# Designing a nanobody against an Activator of Hsp90 ATPase homologue domain

The target is an Activator of Hsp90 ATPase homologue 1/2-like C-terminal domain-containing protein from Actinomycetota.

Target sequence: MTTPTGEIIRTGQGAALRFEREYAFPPDEVWSALTTPERAGRWLGELSVTGDTARLVLGDTPDEIAELRVVACDRPYRIEVLWTFPGAAPTHLLVTLAPAAADRTALVLVHTFPALEPAHLPGYGCGWQHYLDALGAHLAGAPLPDWADYYPALLEPWRALVPSGG

Starting nanobody, numbered sequentially along the chain: QVQLQESGGGLVQAGGSLRLSCAASGRTDRIRIMGWFRQAPGKEREFVAAVDVKTGSTYNADSVKGRFTISRDNAKNTVSLQMNSLKPEDTAVYYCAAFFIGMGSPDDNDYWGQGTQVTVSS

Folding the sequences together gives this model.
């Protein structure tokens, strides 16, 4: 993979990342991979759930621990999460799933960073591109992609996607 | 929080070799990736090579594969770039970079040296 597969969007004072993916699996299967701690542990990281909150230790960057809080959930089609790294402003993660055809799912991921300018998102772009490819590999029972093929190798291509000032 | 010091740049004839070195200091315990980028006049900065300090995996841009070798010395928090078979096209300012890497802010997750000039004459 030599190019970005998502986009960076200016959102007033902040910015968002948006990815569209299609997976050859039904929505319930994709949902299970996203939300079941045992499964998330195989492609994203160690997820420890308590009620509507969770702690996520990212698998490729285990020093990065996110605190998650579910703010809306419509299983198996929509989940919205407050995503907070310690010491940083809260962010909003929205994942939606829709049937694309029999046994296929269209996924849209939007991660909104209200406190960051678009110029600050390229690294997050590399990270999510890696993890969304890893989700596909997990679903298919294939080897996970190597983190280092994404970051910093794709950093400058992602920087070229930063919207100009307007 | 992290300071990077490059060394080893200079002038060399085509076909020659140079070794760049980069030492990291400060909060180095969180560094996951160290590497090199370069920027020639009038061109965009481009990736050259990187090493994952946790796994030891290395990655090279296609333009330098087979000619450049990145290596690390964890005891000294140092990364080196051995550049062999140099071409005039390799002329650029070479920047050392270090990345904490994750879903955190890129400004909080990447650190850059001031750059060292490599000039390859024919």

All structures and binding effects here are computed, and none has been tested experimentally.

## 1. F100R

Problem: Would F100R, in CDR3, be predicted to loosen the binder's grip?

Solution: No, the predicted grip tightens. Phe100 has no lasting contact, whereas Arg100 forms a salt bridge with the target's Asp63. The binder's Met103 also gains a backbone hydrogen bond to target Glu64. A positive side chain probably suits this acidic patch. The variant becomes the running best.

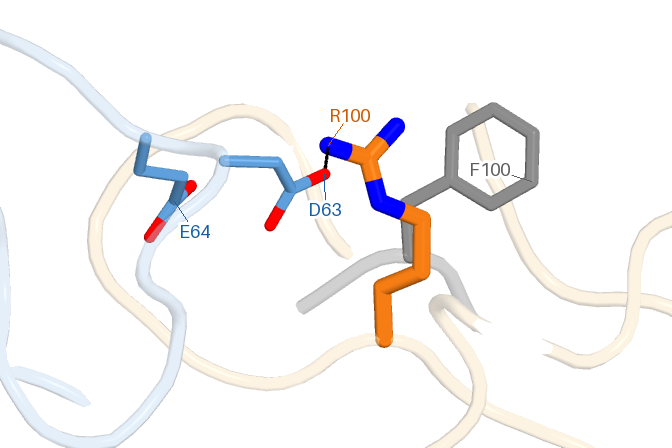
F100R with target Asp63 and Glu64, showing the old side chain in gray, the new one in orange and target residues in blue. Each close-up shows one of several predicted models, with close polar atoms joined by dashes; the description keeps to bonds found in a majority of the models.

## 2. G104V

Problem: Would G104V, in CDR3, count as an affinity-maturing change?

Solution: No, predicted affinity stays about flat. Gly104 hydrogen-bonds to target Glu64 through its backbone, while valine rests against that residue instead. Binder Ala50 also loses contact with target Pro152. The gains and losses may cancel, and Gly104 stays.

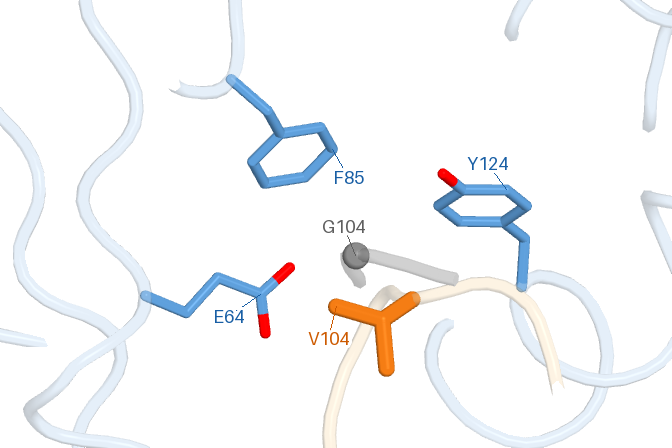
G104V with target Glu64, Phe85 and Tyr124.

## 3. G102R

Problem: The CDR3 variant G102R binds better than the running best. Agree or disagree?

Solution: Agree, it is predicted to bind better. Gly102 only grazes the target, but Arg102 hydrogen-bonds to the backbone of target Ala119. Binder Met103 gains a backbone-to-backbone hydrogen bond with target Tyr124, although binder Arg30 stops packing against target Asp63. Replacing a flexible glycine may help settle the loop. The change is kept.

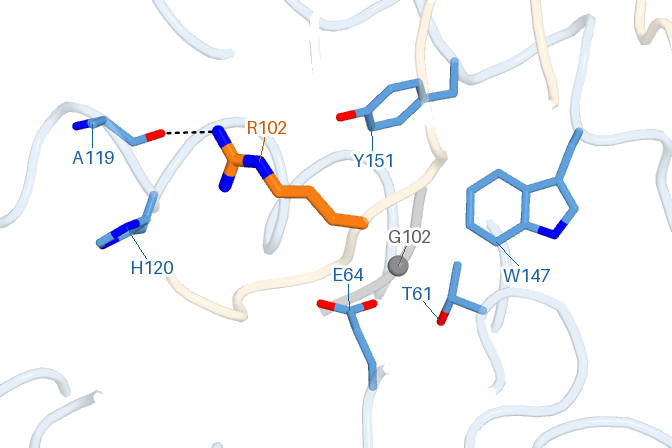
G102R with target Thr61, Glu64, Ala119, His120, Trp147 and Tyr151.

## 4. Y59S

Problem: What happens to binding with Y59S, in CDR2?

Solution: It is expected to go up. Tyr59 hydrogen-bonds to target Thr2 and lies against Ala148, Asp149 and Ala153. Serine gives up Thr2 and Ala153 but keeps the other two contacts and hydrogen-bonds to Asp149. A short hydroxyl side chain may fit this helix surface more easily. Ser59 is carried forward.

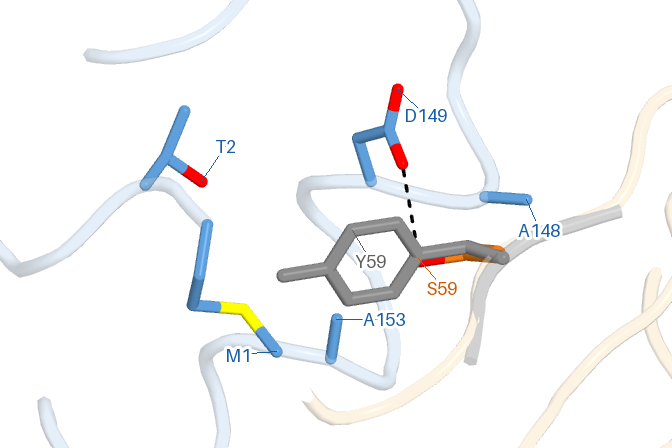
Y59S with target Met1, Thr2, Ala148, Asp149 and Ala153.

## 5. M103P

Problem: Identify the impact of M103P, in CDR3, on binding strength.

Solution: Predicted strength falls sharply. Met103 nestles among target Leu58, Tyr124, Gly127, Trp128 and Tyr131, with backbone hydrogen bonds to Glu64 and Tyr124. Proline, which is short and has no backbone NH, merely brushes Phe85 and Tyr124. Binder Arg100 and Arg102 lose salt bridges to target Asp63, though Arg102 finds Glu64. Vacating the hydrophobic pocket is the likely main cost, and Met103 stays.

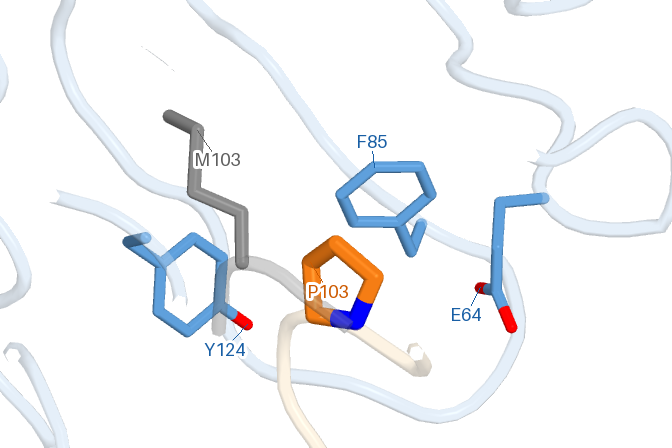
M103P with target Glu64, Phe85 and Tyr124, the old binder overlaid on the new pose.

## 6. M103G

Problem: If M103G were made at the same CDR3 position, would the binder lose grip?

Solution: Yes, the modelled grip loosens greatly. Glycine makes only glancing contact with target Leu58 and Phe85. Methionine's packing and backbone bonds vanish, as does binder Gly104's bond to target Glu64. Since flexible glycine and rigid proline both fare badly, the missing side chain is the likelier cause. The running best stands.

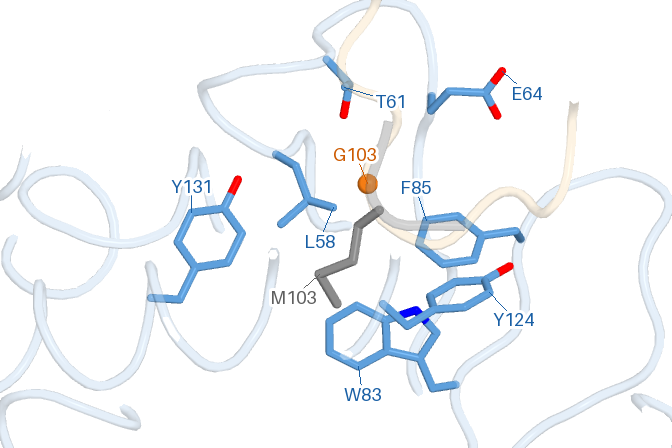
M103G with target Leu58, Thr61, Glu64, Trp83, Phe85, Tyr124 and Tyr131.

## 7. I101Y

Problem: Would I101Y, in CDR3, mature affinity?

Solution: No, computed affinity hardly moves. Ile101 sits against target Thr61, Trp147 and Tyr151, and tyrosine retains only Thr61. Binder Arg102 loses its salt bridge and Met103 its backbone bond to target Tyr124, while binder Arg30 regains packing on target Asp63. The contacts do not explain why these losses cost so little. Ile101 remains.

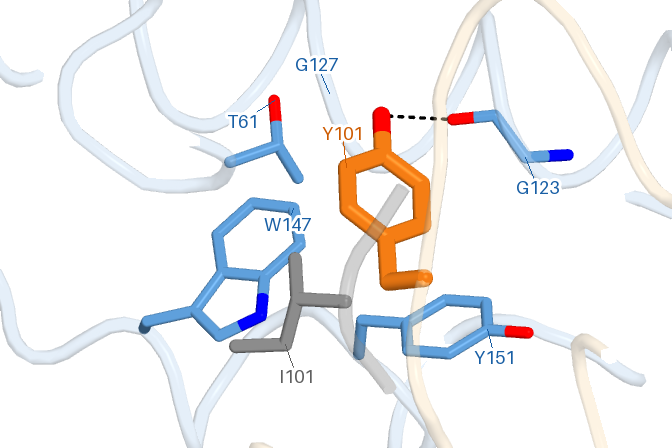
I101Y with target Thr61, Gly123, Gly127, Trp147 and Tyr151.

## 8. R102N

Problem: The CDR3 variant R102N outbinds the running best. Agree or disagree?

Solution: Disagree; the prediction is about equal. In the running best, Arg102 pairs with target Asp63 and leans on Glu64, whereas asparagine only skims the surface. Binder Ser105 picks up packing against Glu64. The earlier gain at position 102 may therefore owe more to replacing glycine than to adding charge. Arg102 is retained.

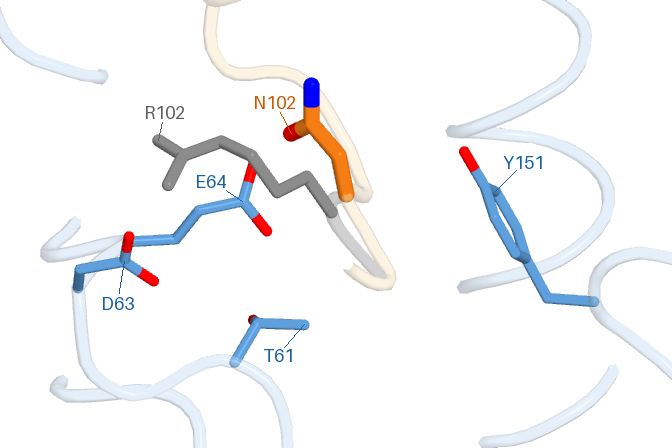
R102N with target Thr61, Asp63, Glu64 and Tyr151.

## 9. D52N/D107Y

Problem: What happens to binding with D52N/D107Y, in CDR2 and CDR3 respectively?

Solution: Predicted binding goes up. Asp52 hardly reaches target Trp147 and Ala148, while Asn52 packs against and hydrogen-bonds to Asp146. Binder Thr55 replaces Ser57 as another hydrogen-bond partner of Asp146, and binder Ser59 switches its bond to the backbone of target Ala148. Asp107 touches target Ala119, whereas Tyr107 lies against Asp63 and Glu64.

Both changes remove negative charge facing an acidic surface, which plausibly helps, but neither can be credited alone. Both are kept.

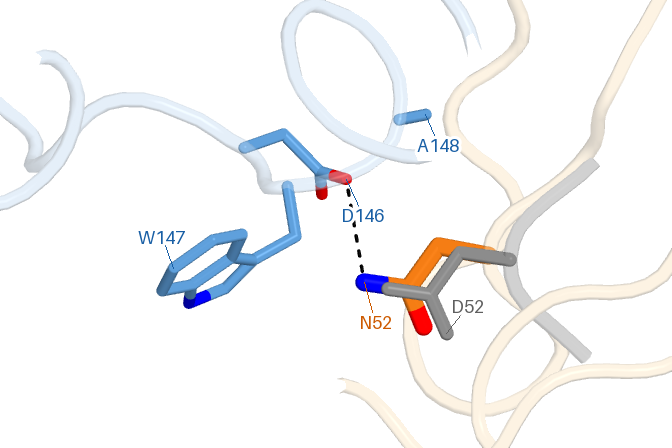
D52N with target Asp146, Trp147 and Ala148.

## 10. S57K

Problem: How does S57K, in CDR2, affect binding strength?

Solution: Modelled strength is essentially unaffected. Ser57 touches target Asp146. Lysine keeps that contact, reaches Ala148 and forms a salt bridge with Asp149. Charge pairs must compete with water, which may be why this one brings no clear gain. Ser57 stays.

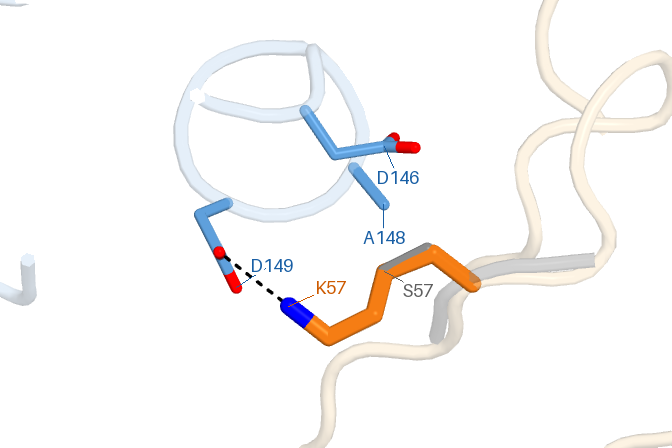
S57K with target Asp146, Ala148 and Asp149.

## 11. N52P/S59D

Problem: Would the CDR2 variant N52P/S59D lose grip on the target?

Solution: Yes, its predicted grip is far looser. Pro52 rests on target Ala148 and gives up asparagine's hydrogen bond to Asp146. Binder Thr55 loses its bond there too, though Ser57 gains one. Asp59 loses serine's bond to the Ala148 backbone and brings negative charge close to target Asp149. Either lost hydrogen bonds or repulsion could be responsible, and neither change is kept.

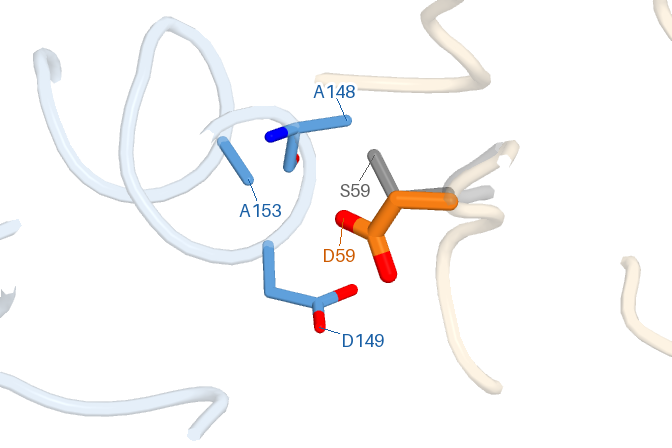
S59D with target Ala148, Asp149 and Ala153.

## 12. M103E

Problem: Is M103E, in CDR3, an affinity-maturing change?

Solution: No, it severely erodes predicted affinity. Glutamate holds none of methionine's pocket contacts and finds no stable partner. The binder shifts on the target, and its Asn52 leaves target Asp146. Although glutamate has similar length, its charge is probably costly to bury in a hydrophobic pocket beside target Glu64. Met103 is retained.

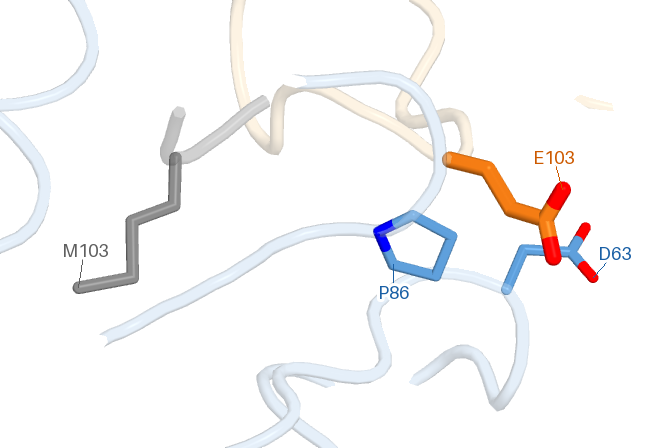
M103E with target Asp63 and Pro86, the old binder overlaid on the new pose.

## 13. M103T

Problem: The CDR3 variant M103T is a better binder than the running best. Agree or disagree?

Solution: Disagree; it is predicted to bind worse. Threonine keeps the backbone bond to target Glu64, adds a side-chain bond to it, and touches Gly127 and Trp147. However, it loses methionine's contacts with Leu58, Tyr124, Trp128 and Tyr131. Partial anchoring may explain why it suffers less than proline, glycine or glutamate. The running best is unchanged.

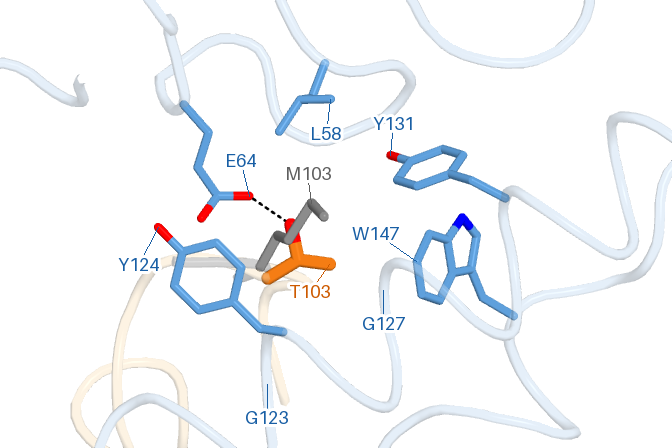
M103T with target Leu58, Glu64, Gly123, Tyr124, Gly127, Tyr131 and Trp147.

## 14. N52I

Problem: What happens to binding with N52I, in CDR2?

Solution: It is expected to drop steeply. Isoleucine lies against target Trp147 and Ala148 but cannot replace asparagine's hydrogen bond to Asp146. As with N52P/S59D, binder Thr55 loses its bond to Asp146 while Ser57 gains one. This single change suggests that position 52 needs a neutral hydrogen-bond donor more than hydrophobic bulk. Asn52 stays.

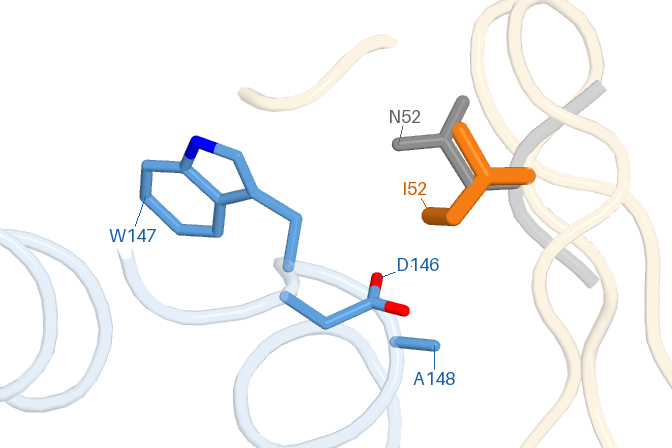
N52I with target Asp146, Trp147 and Ala148.

## 15. R32Y/T58M

Problem: Identify the impact of R32Y/T58M, in CDR1 and CDR2 respectively, on binding strength.

Solution: Computed strength decreases greatly. Arg32 only grazes target Asp60, and Tyr32 settles against Pro62. Threonine and methionine at 58 both just skim target Ala148 and Asp149. Elsewhere, binder Ile33, Asn52 and Tyr107 lose packing against target Trp147, Asp146 and Asp63, respectively. The local contacts do not explain so large a fall, and neither change can be singled out. Both are dropped.

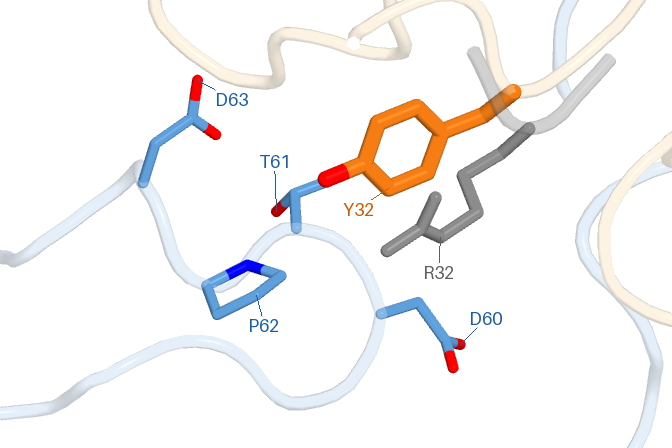
R32Y with target Asp60, Thr61, Pro62 and Asp63.

## 16. S59Y/G104N

Problem: Would S59Y/G104N, in CDR2 and CDR3 respectively, weaken the binder's grip?

Solution: No, the predicted grip stays about the same. Tyr59 trades serine's bond to target Ala148 for one to the Thr2 backbone, and touches Asp149 and Ala153. Asn104 keeps glycine's backbone bond to target Glu64 and adds packing against Phe85 and Tyr124, but binder Ser105 loses its hold on Glu64. Since serine earlier outperformed tyrosine at 59, the changes may offset each other. Neither is adopted.

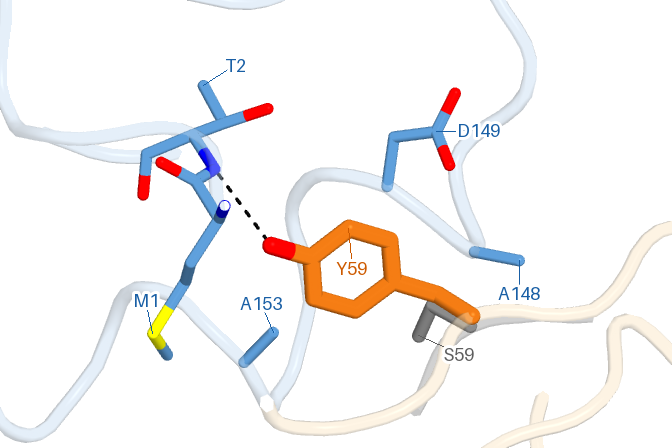
S59Y with target Met1, Thr2, Ala148, Asp149 and Ala153.

## What this target wants from a binder

The overall best is variant 9, carrying D52N/Y59S/F100R/G102R/D107Y. It is predicted to bind far better than the starting nanobody, with a confidently modelled interface.

Final sequence: QVQLQESGGGLVQAGGSLRLSCAASGRTDRIRIMGWFRQAPGKEREFVAAVNVKTGSTSNADSVKGRFTISRDNAKNTVSLQMNSLKPEDTAVYYCAAFRIRMGSPYDNDYWGQGTQVTVSS

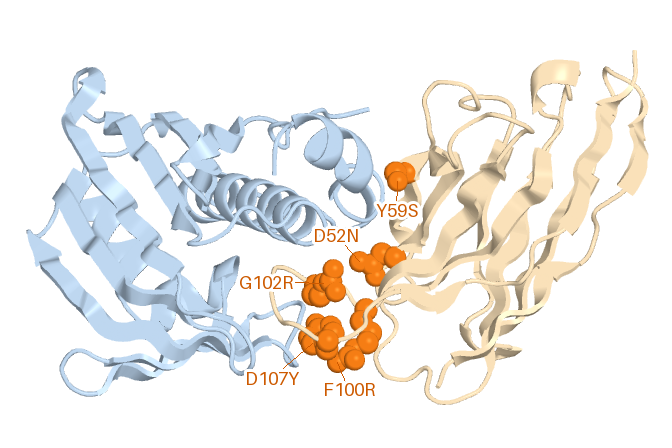
The final complex, with the target in pale blue, the binder in pale orange and side chains that differ from the start as orange spheres.

Above all, the predictions favor a long, uncharged, hydrophobic side chain at binder position 103. Methionine fills the target pocket lined by Leu58, Tyr124, Gly127, Trp128 and Tyr131, and every replacement tried fares worse. Binder Ile101 adds packing against target Thr61, Trp147 and Tyr151, though tyrosine is tolerated. Binder Phe37, Phe47, Ala50 and Phe99 surround target Pro152, but these positions are never varied.

At the target's acidic Asp63 and Glu64, the predictions favor arginine at binder position 100, supported by CDR3 backbone hydrogen bonds. Position 102 accepts arginine or asparagine, and position 104 tolerates valine without gain. Along target Asp146 to Asp149, they favor neutral hydrogen-bond donors: asparagine at binder position 52 and serine at 59. Tyr107 belongs to the best design, but its own contribution is unresolved.

The predictions argue against shortening Met103 or giving that position a negative charge, and against a hydrophobic residue at 52. Acidic side chains facing the target's aspartates and the R32Y/T58M pair also look unfavorable, though that evidence comes from combined changes. An extra salt bridge, as with Lys57, does not by itself ensure a predicted gain.